Designing a minibinder for a PilZ domain surface

The site on this PilZ domain-containing protein from Gammaproteobacteria mixes aromatic and polar side chains on its strands with an arginine-rich helical segment and acidic residues nearby. A binder has to cover nonpolar surface while compensating the charges and hydrogen-bonding groups that it takes away from water.

Target sequence: MPTMQDAYDERRRAPRSEIQDTLFIKSIRSSQVTSVGSDFKTCNTINASAYGMQVILDFEVLIDSEIALWITQEENEERVLVDGTVRWTSKAGTDKYLVGIELHEDSCEPIKHWINQNQSE

Starting 64-residue minibinder: MSEKERLIMRIMALIREDPLVIVDVLREMGITLPKNKHTEENLEGMSVRRLRRILRGMERRMAQ

Computed backbone of the complex, before any changes:
């Protein structure tokens, strides 16, 4: 039968790239905050794959928060919205928080494209 | 330092290397983390036995 090894192999095979960029945050939704701040908030990426991102925020977020980010696809000159769920958080210093985001399956292809255009190629 | 502290430090180090590995392990174990605490605090609330299972699962997935 298919096993956890099969699922892990799929996630492990997804390329993870050290991409240091700044993305605009469209929205963050959580059980404690029904309305997030302005669309001008940003996050700084540390690394990304088709299935997940590690980012730095200068404000706190809750685990299980839904976060939507804008990425730009150079070929199409379109801004595309990608969505994910905050799965872990860690304090990284005064007003700095490391955050692990699991990306929704619908965001897999846009994120792969964004990753490829950001590799120094 | 205590075994618990050592386990938590190692788990957090692995999370920074591979941000999704803990998600897969926790999902497999059926563990839900409290939303209002940072992950180190959530791990502090777990037993040493559970922390060992989490770390073993993470290391197994990352060993290739």
């Amino acid at each position: 039968m298919p096993t956890m090894q099969d699922a892990y192999d799929e996630r492990r095979r997804a390329p993870r790239s050290e991409i240091q960029d700044t993305l605009f945050i469209k929205s963050i939704r959580s059980s404690q905050v029904t309305s997030v701040g302005s669309d001008f908030k940003t996050c700084n990426t540390i690394n990304a794959s088709a299935y997940g991102m590690q980012v730095i925020l200068d404000f706190e977020v809750l685990i299980d928060s839904e976060i939507a980010l804008w990425i730009t696809q150079e070929e199409n000159e379109e801004r595309v919205l990608v969505d994910g769920t905050v799965r872990w958080t860690s304090k990284a210093g005064t007003d700095k928080y490391l955050v692990g985001i699991e990306l929704h399956e619908d965001s897999c292809e846009p994120i792969k494209h964004w990753i490829n255009q950001n590799q120094s190629e | 330092m205590s075994e618990k502290e050592r386990l938590i430090m190692r788990i957090m180090a692995l999370i920074r290397e591979d941000p999704l590995v803990i998600v897969d392990v926790l999902r497999e174990m059926g563990i839900t983390l409290p939303k209002n605490k940072h992950t180190e605090e959530n791990l502090e609330g777990m037993s040493v036995r559970r922390l060992r299972r989490i770390l073993r699962g993470m290391e197994r997935r990352m060993a290739q």

All structures and outcomes here are computational predictions, with nothing measured at the bench. Each design is made from the best so far, the incumbent, and compared with it. Substitutions are always in the binder, and their contact partners are always target residues.

1. L20Y/K35L. L20, in helix 2, rests against target Y51, G52 and E102, while loop residue K35 pairs its backbone with I63 and touches D64. The calculation strongly disfavors the pair. No reliable binding geometry emerges, so the contacts cannot show which substitution is responsible.

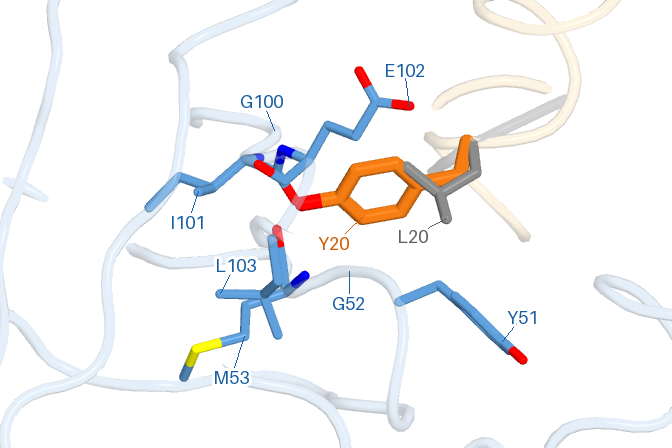
L20Y overlaid on the earlier pose near target Y51, G52 and E102, with the old side chain gray, the new one orange and target residues blue. Throughout, dashed lines are the polar contacts of just the one model drawn; some don't hold up in repeat predictions, and the text doesn't count them.

2. P19Q/E28F. P19, in the loop before helix 2, contacts target R16, Q54 and W88, whereas E28 has no steady partner. This design is computed to be unfavorable. Q19 keeps a backbone hydrogen bond to W88 but now packs against G52, M53 and Q54, and F28 finds no partner. Lost packing on the tryptophan may be the cost.

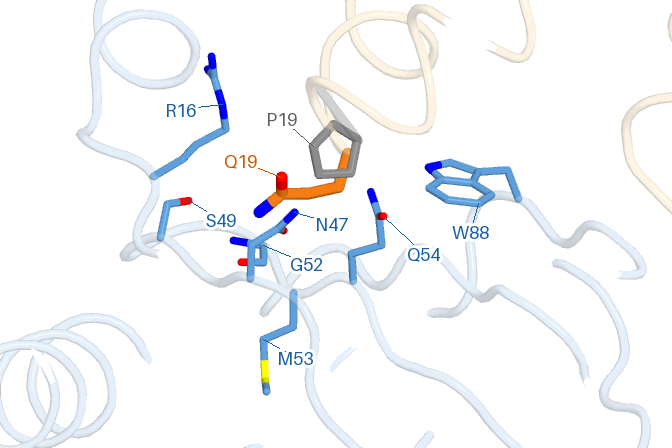
P19Q among target G52, M53, Q54 and W88.

3. I15P/H38R. I15, in helix 1, lies against target W88, and loop residue H38 hydrogen-bonds to E60 and T89. The changes are expected to reduce affinity. P15 still touches W88 and R38 forms a salt bridge with E60, but the T89 bond disappears, as does binder K35's backbone pairing. Proline may strain the helix, or arginine may displace the loop.

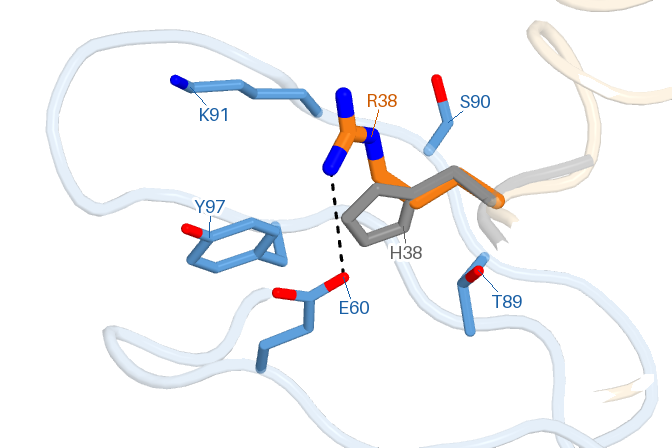
H38R beside target E60, T89, K91 and Y97.

4. I15D/D18K. I15 covers part of target W88, and loop residue D18 only grazes R16. The result is computed to be highly unfavorable. The binder cannot be placed with confidence, though a carboxylate against tryptophan and a lysine near arginine are both plausible liabilities.

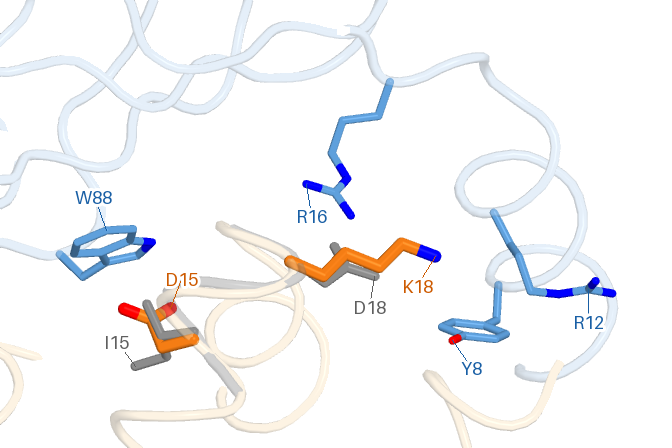
I15D/D18K overlaid on the earlier pose, near target R12, R16 and W88.

5. M62F/Q64E. At the binder's C-terminal end, M62 brushes target Y8 and Q64 leans on R12. Predicted affinity is essentially unchanged, and the incumbent stays. F62 has no lasting contact and E64 hardly reaches R12, suggesting that these side chains contribute little.

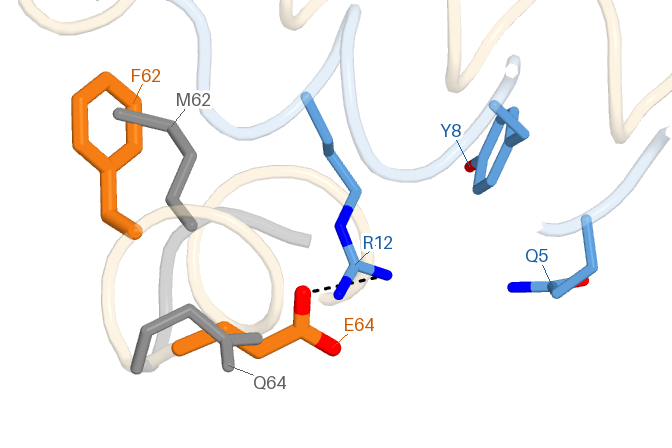
M62F/Q64E with target Q5, Y8 and R12.

6. K35S/H38Q. K35 sits against target I63 and D64, while H38 bonds to E60 and T89 and touches K91 and Y97. Replacing both is expected to hurt badly. The model settles on no clear arrangement, perhaps because two supports of one loop change together.

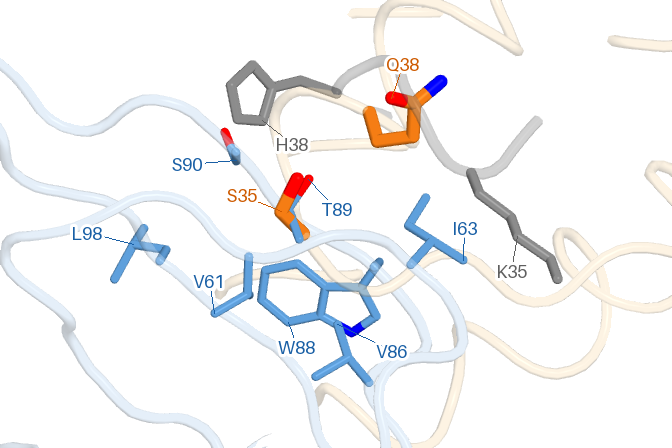
K35S/H38Q overlaid on the earlier pose, near target I63, W88 and T89.

7. I15W/R16S. In helix 1, I15 touches target W88, and binder R16 hydrogen-bonds to Q54 and S90 and lies along L98. This combination is heavily disfavored by the calculation. With no trustworthy complex to inspect, crowding by tryptophan and loss of arginine's reach both remain guesses.

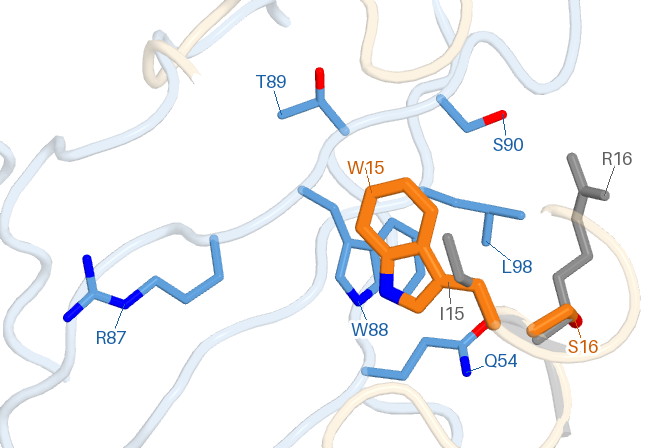
I15W/R16S overlaid on the earlier pose, near target Q54, W88, S90 and L98.

8. P19V/R61Q. P19 contacts target R16, Q54 and W88, and R61, in helix 4, touches Y8. The pair is expected to enhance affinity and becomes the incumbent. V19 fits against G52, Q54, W88 and G100, keeping the backbone bond to W88, while Q61 only skims R12. Valine may fill this patch better, and removing a positive charge near the target's arginines could also contribute.

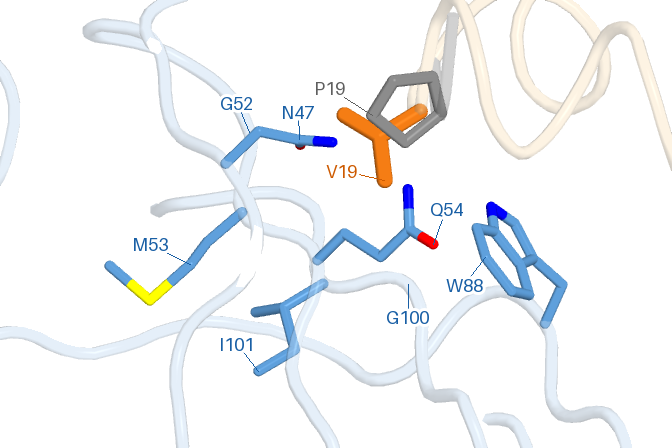
P19V among target G52, Q54, W88 and G100.

9. D24N/K37L. D24, in helix 2, forms a salt bridge with target R11, and loop residue K37 lightly touches I63 and T89. The design is computed to be very unfavorable. Its placement is uncertain, but neutralizing the arginine's partner is a reasonable suspect.

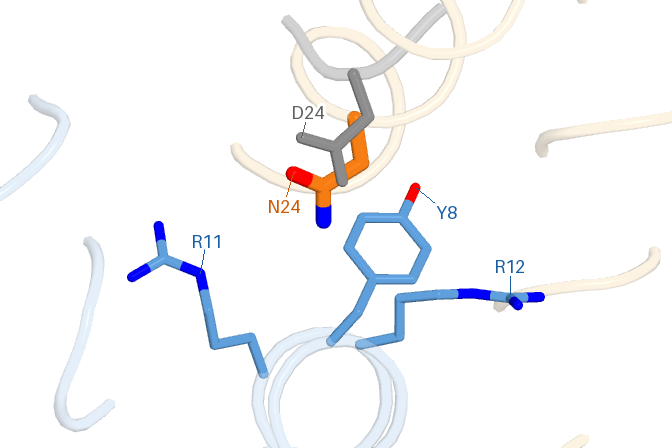
D24N near target Y8, R11 and R12.

10. L20H/D24Y. L20 contacts target Y51, G52 and E102, and D24 pairs with R11. The calculation disfavors this version. H20 hydrogen-bonds to the Y51 backbone, but Y24 has no steady partner and binder V19 loses its bond to W88 and some packing. The new bond apparently cannot repay those losses.

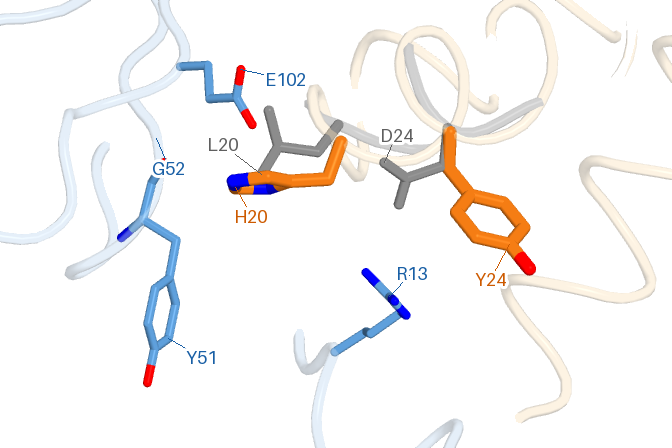
L20H/D24Y near target Y51, G52 and E102, with the old binder overlaid on the new pose.

11. K35R/E40P. K35 pairs with the target I63 backbone, and E40, in helix 3, hydrogen-bonds to S90. These substitutions are expected to reduce affinity sharply. No dependable pose results. Proline cannot reproduce glutamate's side-chain bond and may distort the helix, though the arginine could matter too.

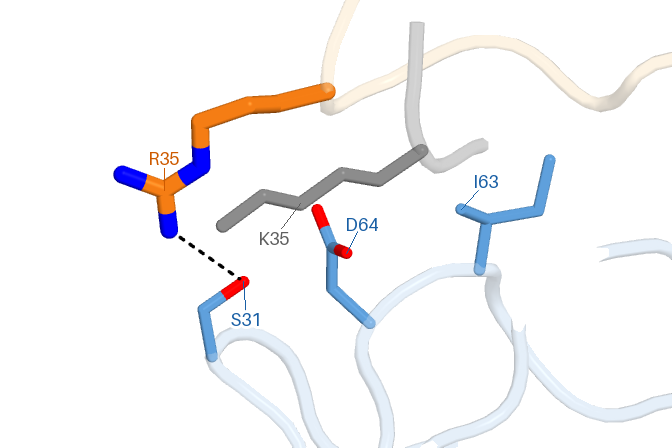
K35R beside target S31, I63 and D64.

12. K35H/N42L. K35 lies against target I63 and D64, while N42, in helix 3, scarcely meets I63. The outcome is computed to be strongly unfavorable, with the complex unresolved. Leucine, serine, arginine and histidine at position 35 all accompany large setbacks, which implicates the loss of lysine without isolating it.

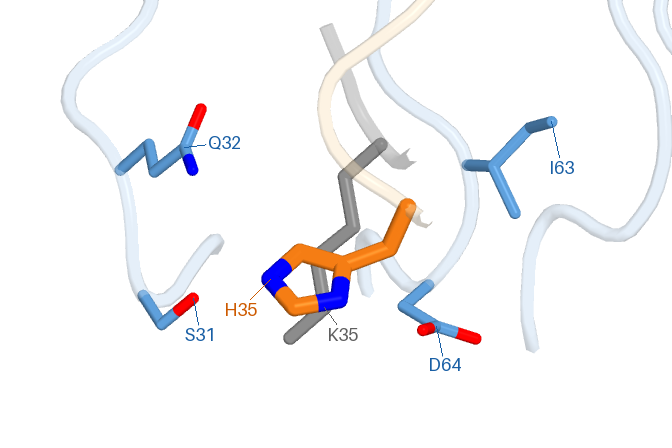
K35H with target S31, Q32, I63 and D64.

13. E17H/E40T. E17, at the end of helix 1, now just brushes target R16, and E40 bonds to S90. The pair is expected to hurt considerably. The prediction offers no firm contacts, but removing acids near a basic surface, or shortening the reach toward S90, might explain it.

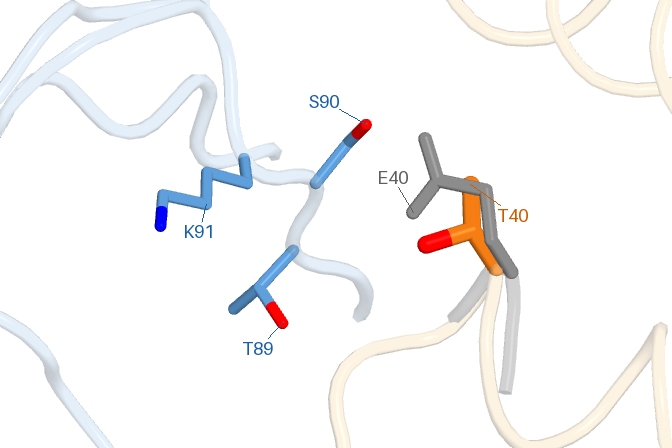
E40T beside target T89, S90 and K91.

14. M12Q/H38N. M12, in helix 1, grazes target S90, and H38 bonds to T89 and rests on Y97. The calculation disfavors this by a wide margin and finds no convincing pose. Since arginine and glutamine at position 38 also appear in losing designs, histidine's polar ring may fit particularly well.

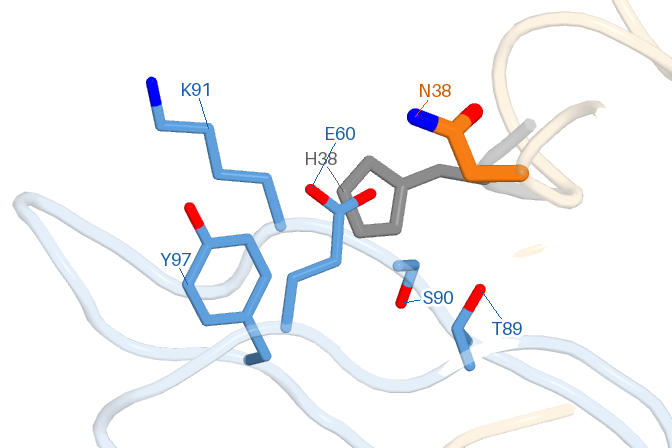
H38N among target E60, T89 and Y97.

15. L20Q/V23T. In helix 2, L20 covers target Y51, G52 and E102, and V23 touches R87. Making both polar is computed to be deeply unfavorable. The binder's position is left undefined, possibly because this helix face loses too much hydrophobic surface.

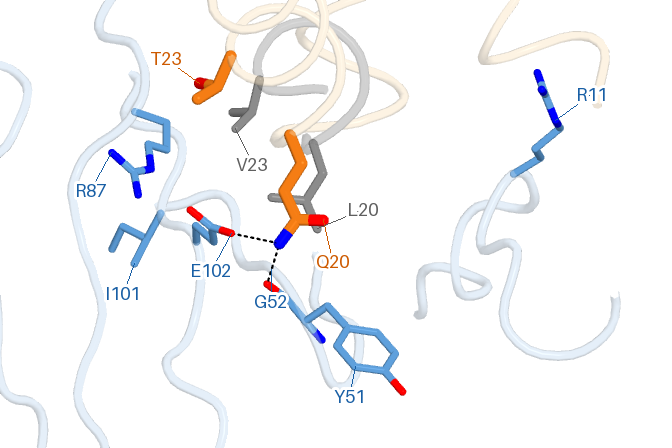
L20Q/V23T near target Y51, R87 and E102.

16. V23T/T39L. V23 touches target R87, while T39, in helix 3, contacts W88 and bonds to the T89 backbone through both its backbone and side chain. This design is favored by the calculation and takes over as incumbent. T23 retains R87, and L39 keeps the W88 contact and backbone pairing. Binder D18 gains a salt bridge with target R12, which binder V21 now also touches. Leucine may cover W88 better, although neither substitution is isolated. Threonine's acceptance here points to L20Q as the likelier problem in design 15.

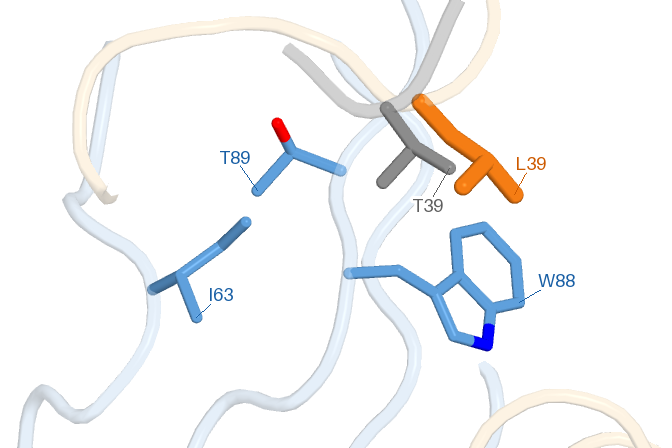
T39L beside target I63, W88 and T89.

17. P34E/Q61R. Loop residue P34 skims target I63, and Q61 now rests on Y8 and hydrogen-bonds to R12. The change is computed to be roughly neutral, so the incumbent stands. E34 and R61 make only glancing contacts, and binder D18 and V21 lose their packing on R12. Tolerance of the restored arginine hints that P19V matters more in design 8.

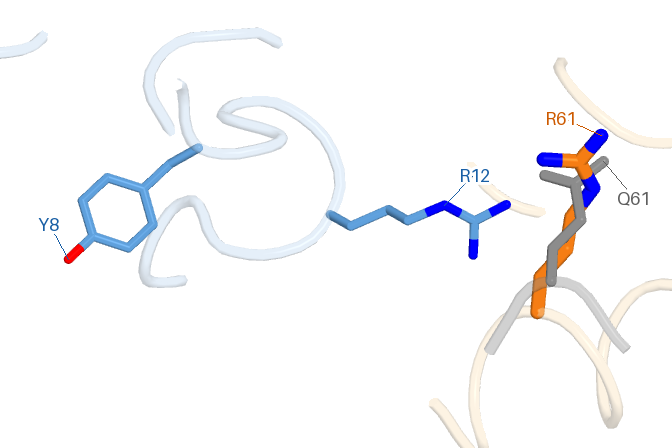
Q61R with target Y8 and R12.

18. D24S/R27N. In helix 2, D24 now forms salt bridges with target R11 and R12, and R27 with E102, though each also sits near like charge. The exchange is expected to hurt. Neither new side chain holds a steady contact, suggesting that the lost attractions outweigh the relieved repulsions.

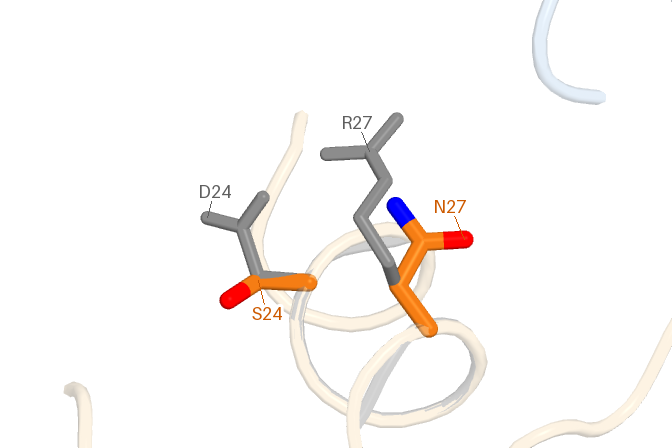
D24S/R27N with the old binder overlaid on the new pose and no target residue close enough to draw.

The best design is number 16, which carries P19V/V23T/T39L/R61Q. The calculation strongly favors it over the start and models its interface confidently.

Final sequence: MSEKERLIMRIMALIREDVLVITDVLREMGITLPKNKHLEENLEGMSVRRLRRILRGMERQMAQ

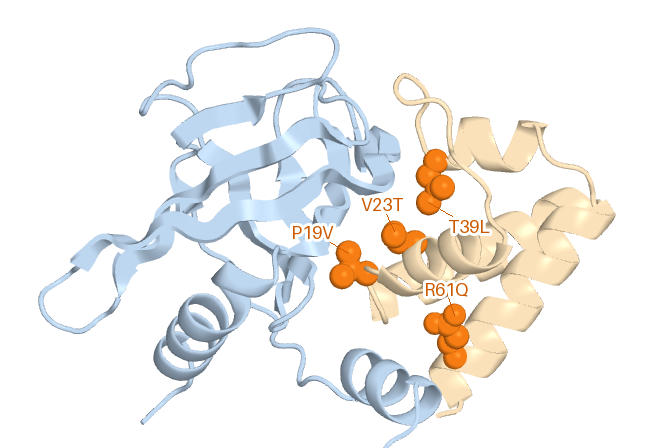
The final complex, with the target pale blue, the binder pale orange and side chains that differ from the start as orange spheres.

The predictions favor aliphatic side chains around target W88, supplied by binder I15, V19 and L39, with L20 against target Y51 and G52. Backbone hydrogen bonds from binder positions 19, 35 and 39 to target W88, I63 and T89 appear to hold the alignment. Position 23 accommodates valine or threonine against target R87.

Around that core, the preferred binder residues are polar and matched to their partners: D18 and D24 facing the target's arginines, R27 at E102, K35 at D64, H38 at E60 and T89, and E40 at S90. The binder's C-terminal end looks permissive.

Because substitutions come in pairs, single-position rules remain inferences. Even so, the predictions argue against polar replacements at 19 or 20, tyrosine at 20, proline, aspartate or tryptophan at 15, removing the acids at 18, 24 or 40, and exchanging K35 or H38, even for chemically similar residues.